User: How can a nanobody grip a surface where leucines and tyrosines lie among charged and polar side chains? The target is the C-terminal domain of the bacterial sporulation initiation factor Spo0A.

Target sequence: MYNLCVEENNEKKLTEVMNERDIIASLLNQLGIPRNTAGYNYLLYIILKINRSNNINVKLTTELYPQIADELDSSVKRIERGLRYSIEAAWDRNSDGIKDILGYYDDCKPYLSEFIWLLADKYRIINNKKRFTPGF

Starting nanobody: EVQLVESGGGLVQAGGSLRLSCAASGFPFEFFGMGWYRQAPGKQRVVVASINMVGDTNYANSVKGRFTISRDNAKNTVYLQMNSLKPEDTAVYYCAREKIDDPGTYSSWGQGTQVTVSS

Structure prediction before any mutation:
């Protein structure tokens, strides 16, 4: 919620290590999400949207995906398909990394919504640590 | 409404340089791949260069080493630096936005900017 308030302070911008987009992109890369897929783009946009709204109770399929589909000139079906493709590709080649980074301990590929919320939680933890670290 | 506005074209002598700009609005620019296409008189519109949302670039063989595509997400702008221009580079140059769900496919176009290279 309050990350956007920091953007208006030029001196704070000079002390930032990474912006939120770069942090999420770094996580997606570590998870093994293929960079040139629609699902990579969707995941980045979804996590930014969830974090900026601070709405941990948003319904993905009935609320978030329709909103994102409109904003990105896409559709709910295309979003779900792209996400599944990219997450499956990452799981097939990096399931151990995904388990470690997201704290996911099941041997089966996580459901789409489960993956998104685990990723959103991981990003929130990283983002909160950075808010406490810089010079206070 | 998606808007793409090209600028920077003009008349230049062979061996010269031009820098094209494309100002984008009406969509979350940093989440879309962008491309430059060109159309010579009587020819089909063809890809010249592309840049995806993470900065990976691709070039047509005919311009590789001479042209450089870049983007500035803070300004919602994509550029094409064109060096060592040749008469065969004469064309209308178009900025295009990639479809987010079909990488490599483009759906929105600007009005174009004329580049003329005299021998």
């Amino acid at each position: 919620m309050y990350n956007l308030c920091v953007e208006e302070n030029n001196e704070k911008k000079l002390t930032e290590v990474m912006n939120e987009r770069d942090i999420i992109a770094s996580l997606l890369n570590q998870l093994g999400i293929p960079r040139n897929t629609a699902g990579y783009n969707y995941l980045l946009y979804i996590i930014l949207k969830i974090n900026r709204s601070n709405n941990i109770n948003v319904k993905l399929t009935t609320e978030l995906y329709p909103q994102i589909a409109d904003e990105l000139d896409s559709s709910v079906k295309r979003i779900e398909r792209g996400l599944r493709y990219s997450i499956e590709a990452a799981w097939d080649r990096n399931s151990d990394g995904i388990k470690d980074i997201l704290g996911y301990y099941d041997d089966c590929k996580p459901y789409l919504s489960e993956f998104i919320w685990l990723l959103a939680d991981k990003y929130r933890i990283i983002n909160n640590k950075k808010r406490f670290t810089p010079g206070f | 409404e998606v808007q793409l506005v090209e600028s920077g074209g003009g008349l230049v002598q062979a061996g010269g340089s031009l820098r094209l700009s494309c100002a984008a609005s009406g969509f979350p620019f940093e989440f879309f791949g962008m491309g430059w296409y060109r159309q010579a008189p009587g020819k089909q519109r063809v890809v010249v260069a592309s840049i995806n949302m993470v900065g990976d670039t691709n070039y047509a063989n005919s311009v590789k080493g001479r042209f450089t595509i870049s983007r500035d997400n803070a300004k919602n702008t994509v550029y094409l630096q064109m060096n060592s221009l040749k008469p065969e580079d004469t064309a209308v140059y178009y900025c295009a936005r990639e479809k987010i769900d079909d990488p490599g496919t483009y759906s929105s176009w600007g009005q174009g900017t004329q580049v003329t290279v005299s021998s």

Reply: It has to cover nonpolar surface without stranding polar groups away from water or a partner. The structures and binding effects here may be plausible, but all are computed, not measured. Numbering runs sequentially along each chain, not by an antibody scheme. Each mutant is built on the template, the best nanobody so far.

User: In CDR2, binder Val54 rests against target Tyr40. Does valine 54 to glutamate weaken or strengthen binding?

Reply: It weakens predicted binding greatly. No reliable pose emerges, so there are no contacts to interpret. A carboxylate is probably costly to bury against that ring.

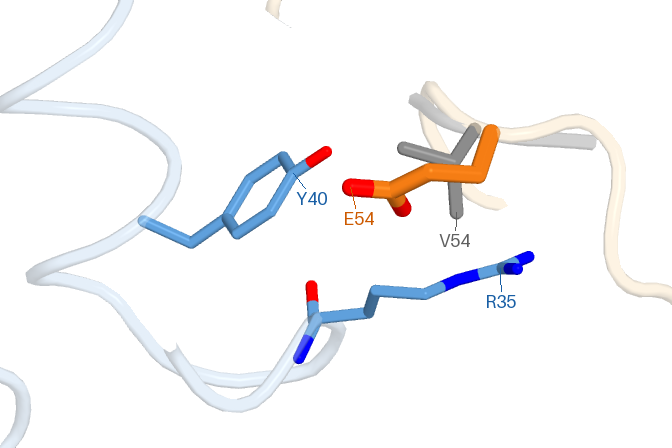
Valine 54 (gray) to glutamate (orange), overlaid on the template's pose, with target Arg35 and Tyr40 in blue. Here and below, any dashes link polar atoms that lie close in one sampled model; the text counts only contacts that most of the models share.

User: How would valine 54 to tryptophan, at that same Tyr40 contact, change the interaction?

Reply: It would strengthen it, by prediction, and this mutant becomes the template. Trp54 keeps target Tyr40 and adds Arg21, Ala25 and Leu44, suggesting a patch broader than valine can cover.

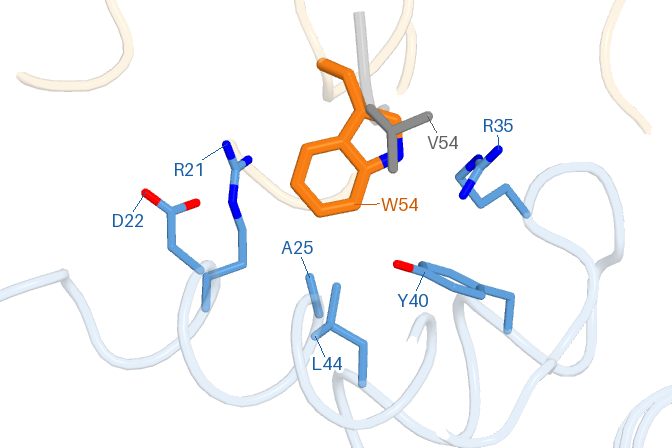
Valine 54 to tryptophan, with target Arg21, Ala25, Tyr40 and Leu44.

User: Now glutamate 30 to tryptophan, phenylalanine 31 to tyrosine and tryptophan 54 to phenylalanine. In CDR1, Glu30 touches target Arg21 and forms a backbone hydrogen bond with it, while Phe31 meets target Arg21, Leu44, Tyr45 and Leu48. Is this a gain or a loss?

Reply: Seemingly a gain in the model, and all three carry forward. The pose shifts, with Trp30 spanning target Leu4, Val17, Met18, Arg21, Leu44, Tyr45 and Leu48. Tyr31 meets target Asn41, Tyr45 and Leu72 and hydrogen-bonds to the Asn41 backbone. Phe54 lies against target Arg21, Ala25, Arg35 and Tyr40. Burying the new indole plausibly helps, but no single substitution can take the credit.

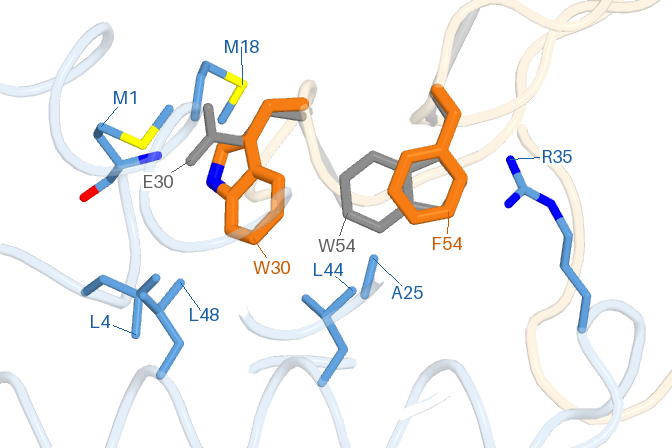
Tryptophan 54 to phenylalanine and glutamate 30 to tryptophan, the old binder overlaid on the new pose, with target Met18, Ala25, Leu44 and Leu48.

User: In CDR3, Pro103 only grazes target Asn36. Any binding penalty from proline 103 to leucine?

Reply: None; it's a predicted bonus, and Leu103 joins the template. It settles against target Asn36 and Thr37, while binder Tyr31 adds a hydrogen bond to the backbone of target Tyr42. Leucine probably reaches this loop better.

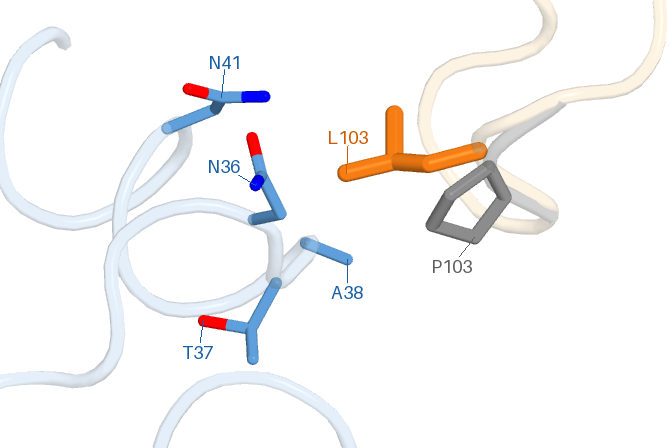
Proline 103 to leucine, with target Asn36 and Thr37.

User: Next come tyrosine 31 to glycine, phenylalanine 54 to valine and isoleucine 100 to leucine. The two rings cover the patches around target Tyr45 and Tyr40, and Ile100 touches target Asn41 and Tyr42. Does this weaken or strengthen binding?

Reply: It weakens it sharply in the prediction, leaving no dependable pose. Removing two rings likely strips away much of the packing, though the three effects can't be separated.

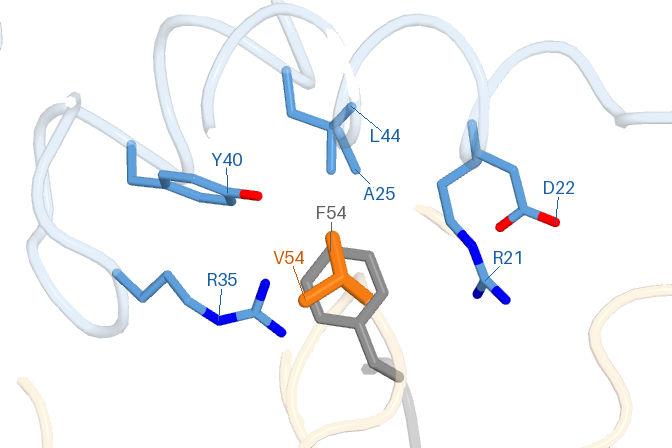
Phenylalanine 54 to valine, with target Arg21, Ala25, Tyr40 and Leu44.

User: Binder Phe54 contacts target Arg21, Ala25, Arg35, Tyr40 and Leu44. How would phenylalanine 54 to serine alone change the interaction?

Reply: It would be expected to weaken it severely, and the nanobody can't be placed with confidence. Together with glutamate's result and tryptophan's advantage over valine, this suggests the patch prefers nonpolar bulk.

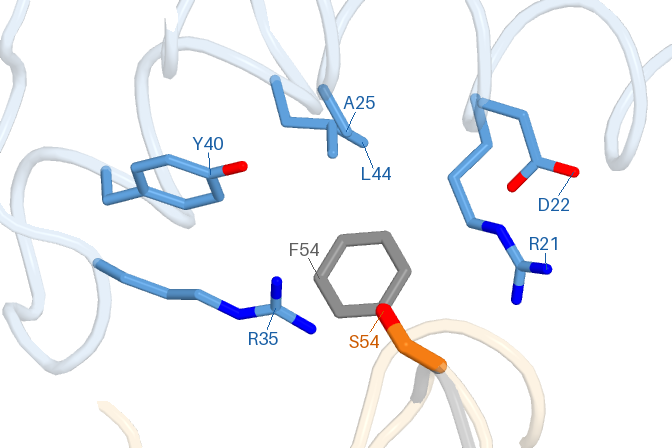
Phenylalanine 54 to serine, overlaid on the template's pose, with target Arg21, Ala25, Arg35 and Tyr40.

User: Binder Tyr31 hydrogen-bonds to the backbone of target Asn41 and Tyr42, and touches Asn41, Tyr45 and Leu72. Is tyrosine 31 to phenylalanine a gain or a loss, in your view?

Reply: A computed gain, so Phe31 returns to the template. The ring keeps all three packing partners without those bonds, so the hydroxyl may not have repaid the cost of leaving water. Elsewhere, binder Asp101 trades its salt bridge with target Arg78 for hydrogen bonds to Tyr42 and Ser74, and the binder's framework Asn73 reaches target Leu14. These changes may also contribute.

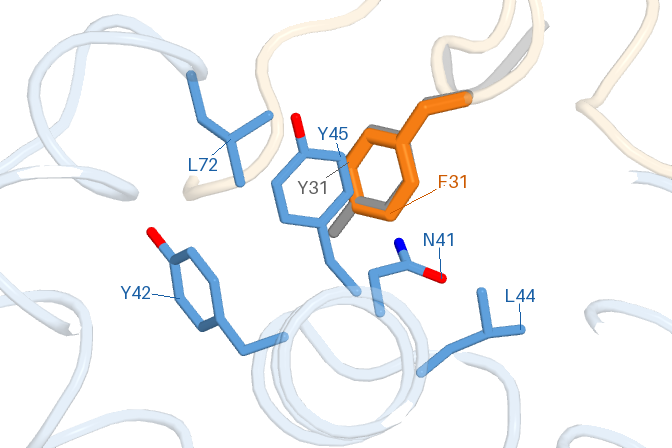
Tyrosine 31 to phenylalanine, with target Asn41, Tyr42, Tyr45 and Leu72.

User: Binder Pro28 touches target Tyr45, Met53 meets target Arg21 and Leu44, and Asp101 has those hydrogen bonds. Any penalty from proline 28 to threonine, methionine 53 to phenylalanine and aspartate 101 to threonine?

Reply: Yes, a large predicted penalty. Thr28 hydrogen-bonds to target Tyr45 and touches Leu4 and Cys5, and Phe53 keeps methionine's partners. Thr101 touches target Ser74 and Arg78 but makes neither hydrogen bond. That loss may matter, as may binder Trp30 leaving target Tyr45, but the blame can't be assigned.

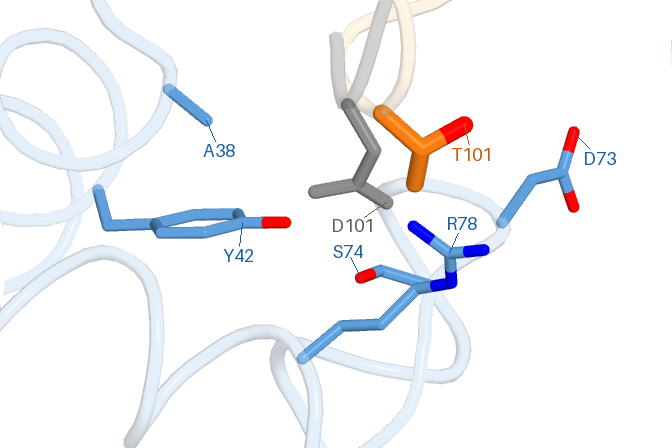
Aspartate 101 to threonine, with target Tyr42, Ser74 and Arg78.

User: Binder Leu103 sits on target Asn36 and Thr37. Does leucine 103 to tyrosine weaken or strengthen binding?

Reply: It weakens modelled binding. Tyr103 finds no lasting contact, and binder Asp101 swaps its hydrogen bonds back for the salt bridge with target Arg78. The rigid ring probably fits this loop poorly.

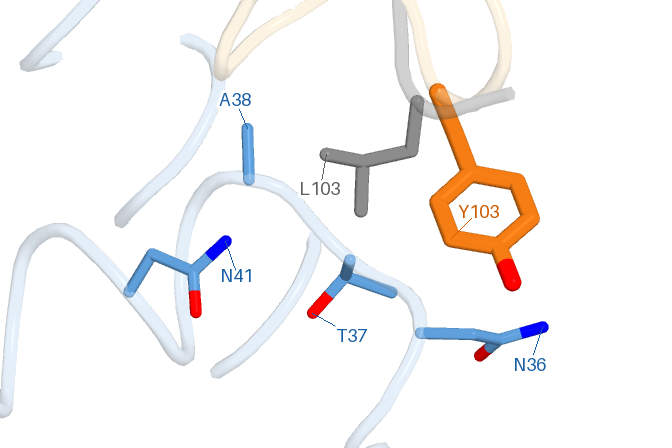
Leucine 103 to tyrosine, with target Asn36, Thr37 and Ala38.

User: Binder Pro28 meets target Tyr45, Phe32 meets target Leu72, and Ile100 meets target Asn41 and Tyr42. How would proline 28 to isoleucine, phenylalanine 32 to leucine and isoleucine 100 to leucine change the interaction?

Reply: It would weaken it greatly, the model suggests. Ile28 spreads over target Tyr45, Leu48, Lys49 and Arg52, and both leucines retain the old partners. But the pose moves, and binder Trp30 loses target Met18, Leu44 and Tyr45. The new contacts may come at the expense of more valuable ones.

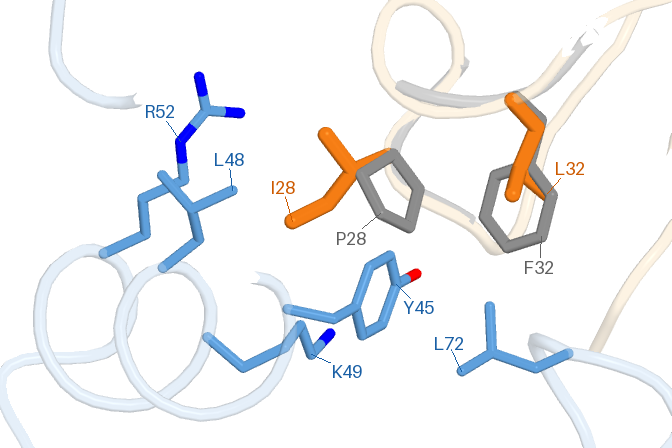
Proline 28 to isoleucine and phenylalanine 32 to leucine, the old binder overlaid on the new pose, with target Tyr45, Leu48, Arg52 and Leu72.

User: The template's Trp30 covers target Val17, Met18, Arg21, Leu44, Tyr45 and Leu48. Is tryptophan 30 to asparagine a gain or a loss?

Reply: A heavy predicted loss. Asn30 manages only a contact with target Met18 and a backbone hydrogen bond with Arg21, while binder Phe31 slips off target Asn41 and Leu72. A small amide apparently can't replace the indole across this mostly hydrophobic surface.

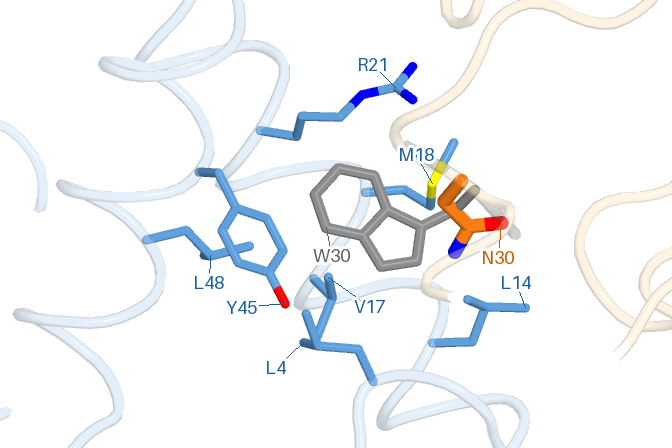
Tryptophan 30 to asparagine, with target Val17, Met18, Arg21, Tyr45 and Leu48.

User: Back at the contact with target Asn36 and Thr37, any penalty from leucine 103 to arginine?

Reply: Yes, a computed penalty. Arg103 holds only target Asn36, and binder Asp101 loses its bond to target Tyr42. Like proline and tyrosine, arginine misses target Thr37, so leucine's advantage may lie in its shape.

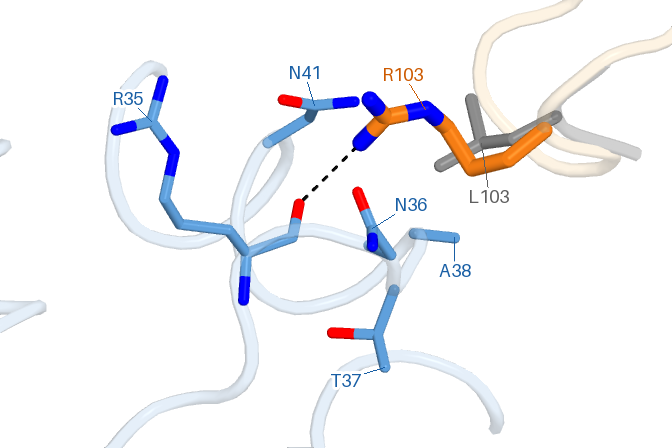
Leucine 103 to arginine, with target Arg35, Asn36 and Thr37.

User: Binder Phe31 touches target Asn41, Tyr45 and Leu72, Arg97 forms a salt bridge with target Asp73, and Asp101 bonds to target Tyr42 and Ser74. Does combining phenylalanine 31 to alanine, arginine 97 to histidine and aspartate 101 to glutamate weaken or strengthen binding?

Reply: It weakens predicted binding greatly. Ala31 keeps only target Tyr45, His97 scarcely reaches target Asp73, and Glu101 pairs with target Arg78 but drops both hydrogen bonds. One new salt bridge seemingly can't offset the combined losses.

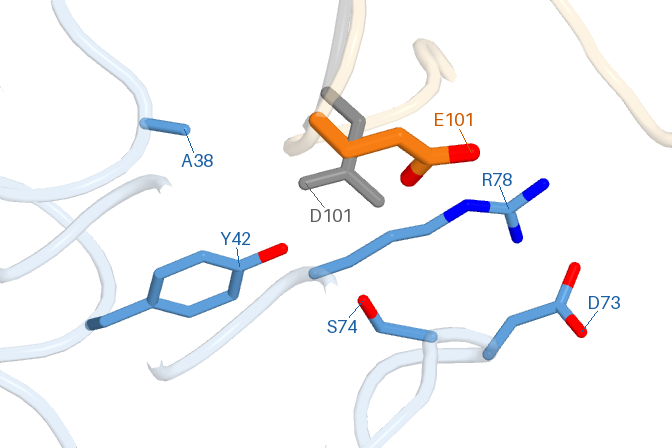
Aspartate 101 to glutamate, with target Tyr42, Asp73, Ser74 and Arg78.

User: Binder Met53 lies against target Arg21 and Leu44, with a backbone hydrogen bond to Arg21. How would methionine 53 to tyrosine change the interaction?

Reply: It would weaken it, by prediction. Tyr53 keeps those contacts and even hydrogen-bonds to target Asn41, but binder Trp30 loses target Arg21 and Leu44, and binder Pro28 leaves target Tyr45. The ring may crowd CDR1 where flexible methionine fits.

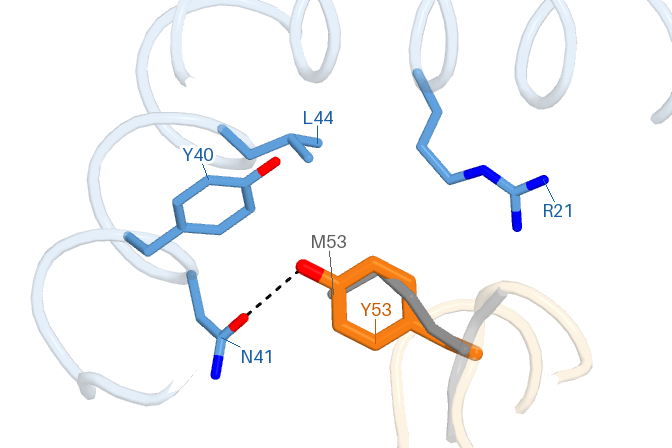
Methionine 53 to tyrosine, with target Arg21, Asn41 and Leu44.

User: Where binder Phe31 meets target Asn41, Tyr45 and Leu72, is phenylalanine 31 to methionine a gain or a loss?

Reply: Seemingly a loss in the model. Met31 keeps target Asn41 and Tyr45 but exchanges Leu72 for Leu44, which binder Trp30 and Met53 both lose. A flat ring probably bridges to target Leu72 with less disturbance to its neighbours.

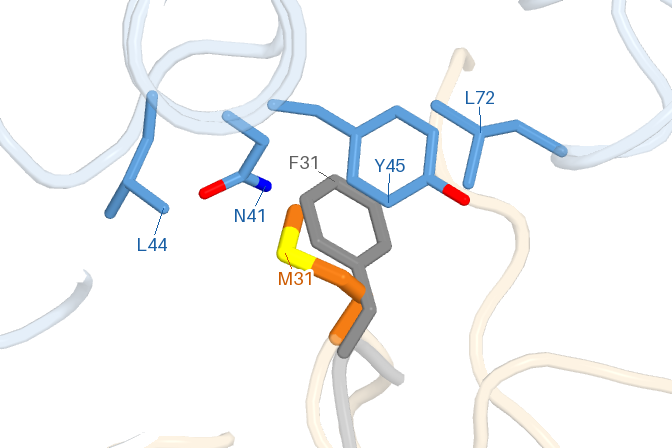
Phenylalanine 31 to methionine, with target Asn41, Leu44, Tyr45 and Leu72.

User: Which design comes out best overall?

Reply: The one carrying glutamate 30 to tryptophan, valine 54 to phenylalanine and proline 103 to leucine. It is predicted to bind far better than the start, with a confidently modelled interface.

Final nanobody: EVQLVESGGGLVQAGGSLRLSCAASGFPFWFFGMGWYRQAPGKQRVVVASINMFGDTNYANSVKGRFTISRDNAKNTVYLQMNSLKPEDTAVYYCAREKIDDLGTYSSWGQGTQVTVSS

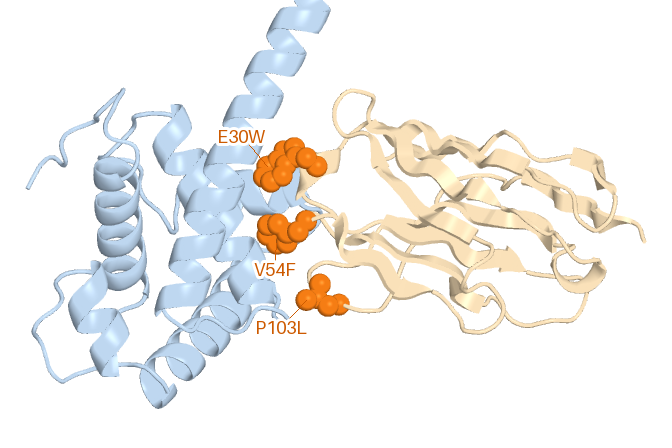
The whole final complex, target pale blue and binder pale orange, with side chains that differ from the start as orange spheres.

User: What does this target want from a binder?

Reply: The predictions favor aromatic side chains against its helices: tryptophan at binder position 30 over target Val17, Met18 and Leu48, phenylalanine at 31 between target Tyr45 and Leu72, and a ring at 54 by target Ala25 and Tyr40. Phenylalanine and tryptophan both serve at 54, though they are never compared alone. Flexible methionine is favored at 53, and leucine at 103 against the target's Asn36 and Thr37. Binder Arg97 and Asp101 supply polar contacts, and Pro28, Phe32 and Ile100 add packing, but these change only in combinations, so their individual worth is uncertain.

The predictions disfavor small polar residues at 30 and 54, negative charge at 54, tyrosine at 53, and tyrosine or arginine at 103. They also caution against adding a hydrogen bond or contact that dislodges binder Trp30 from its hydrophobic patch.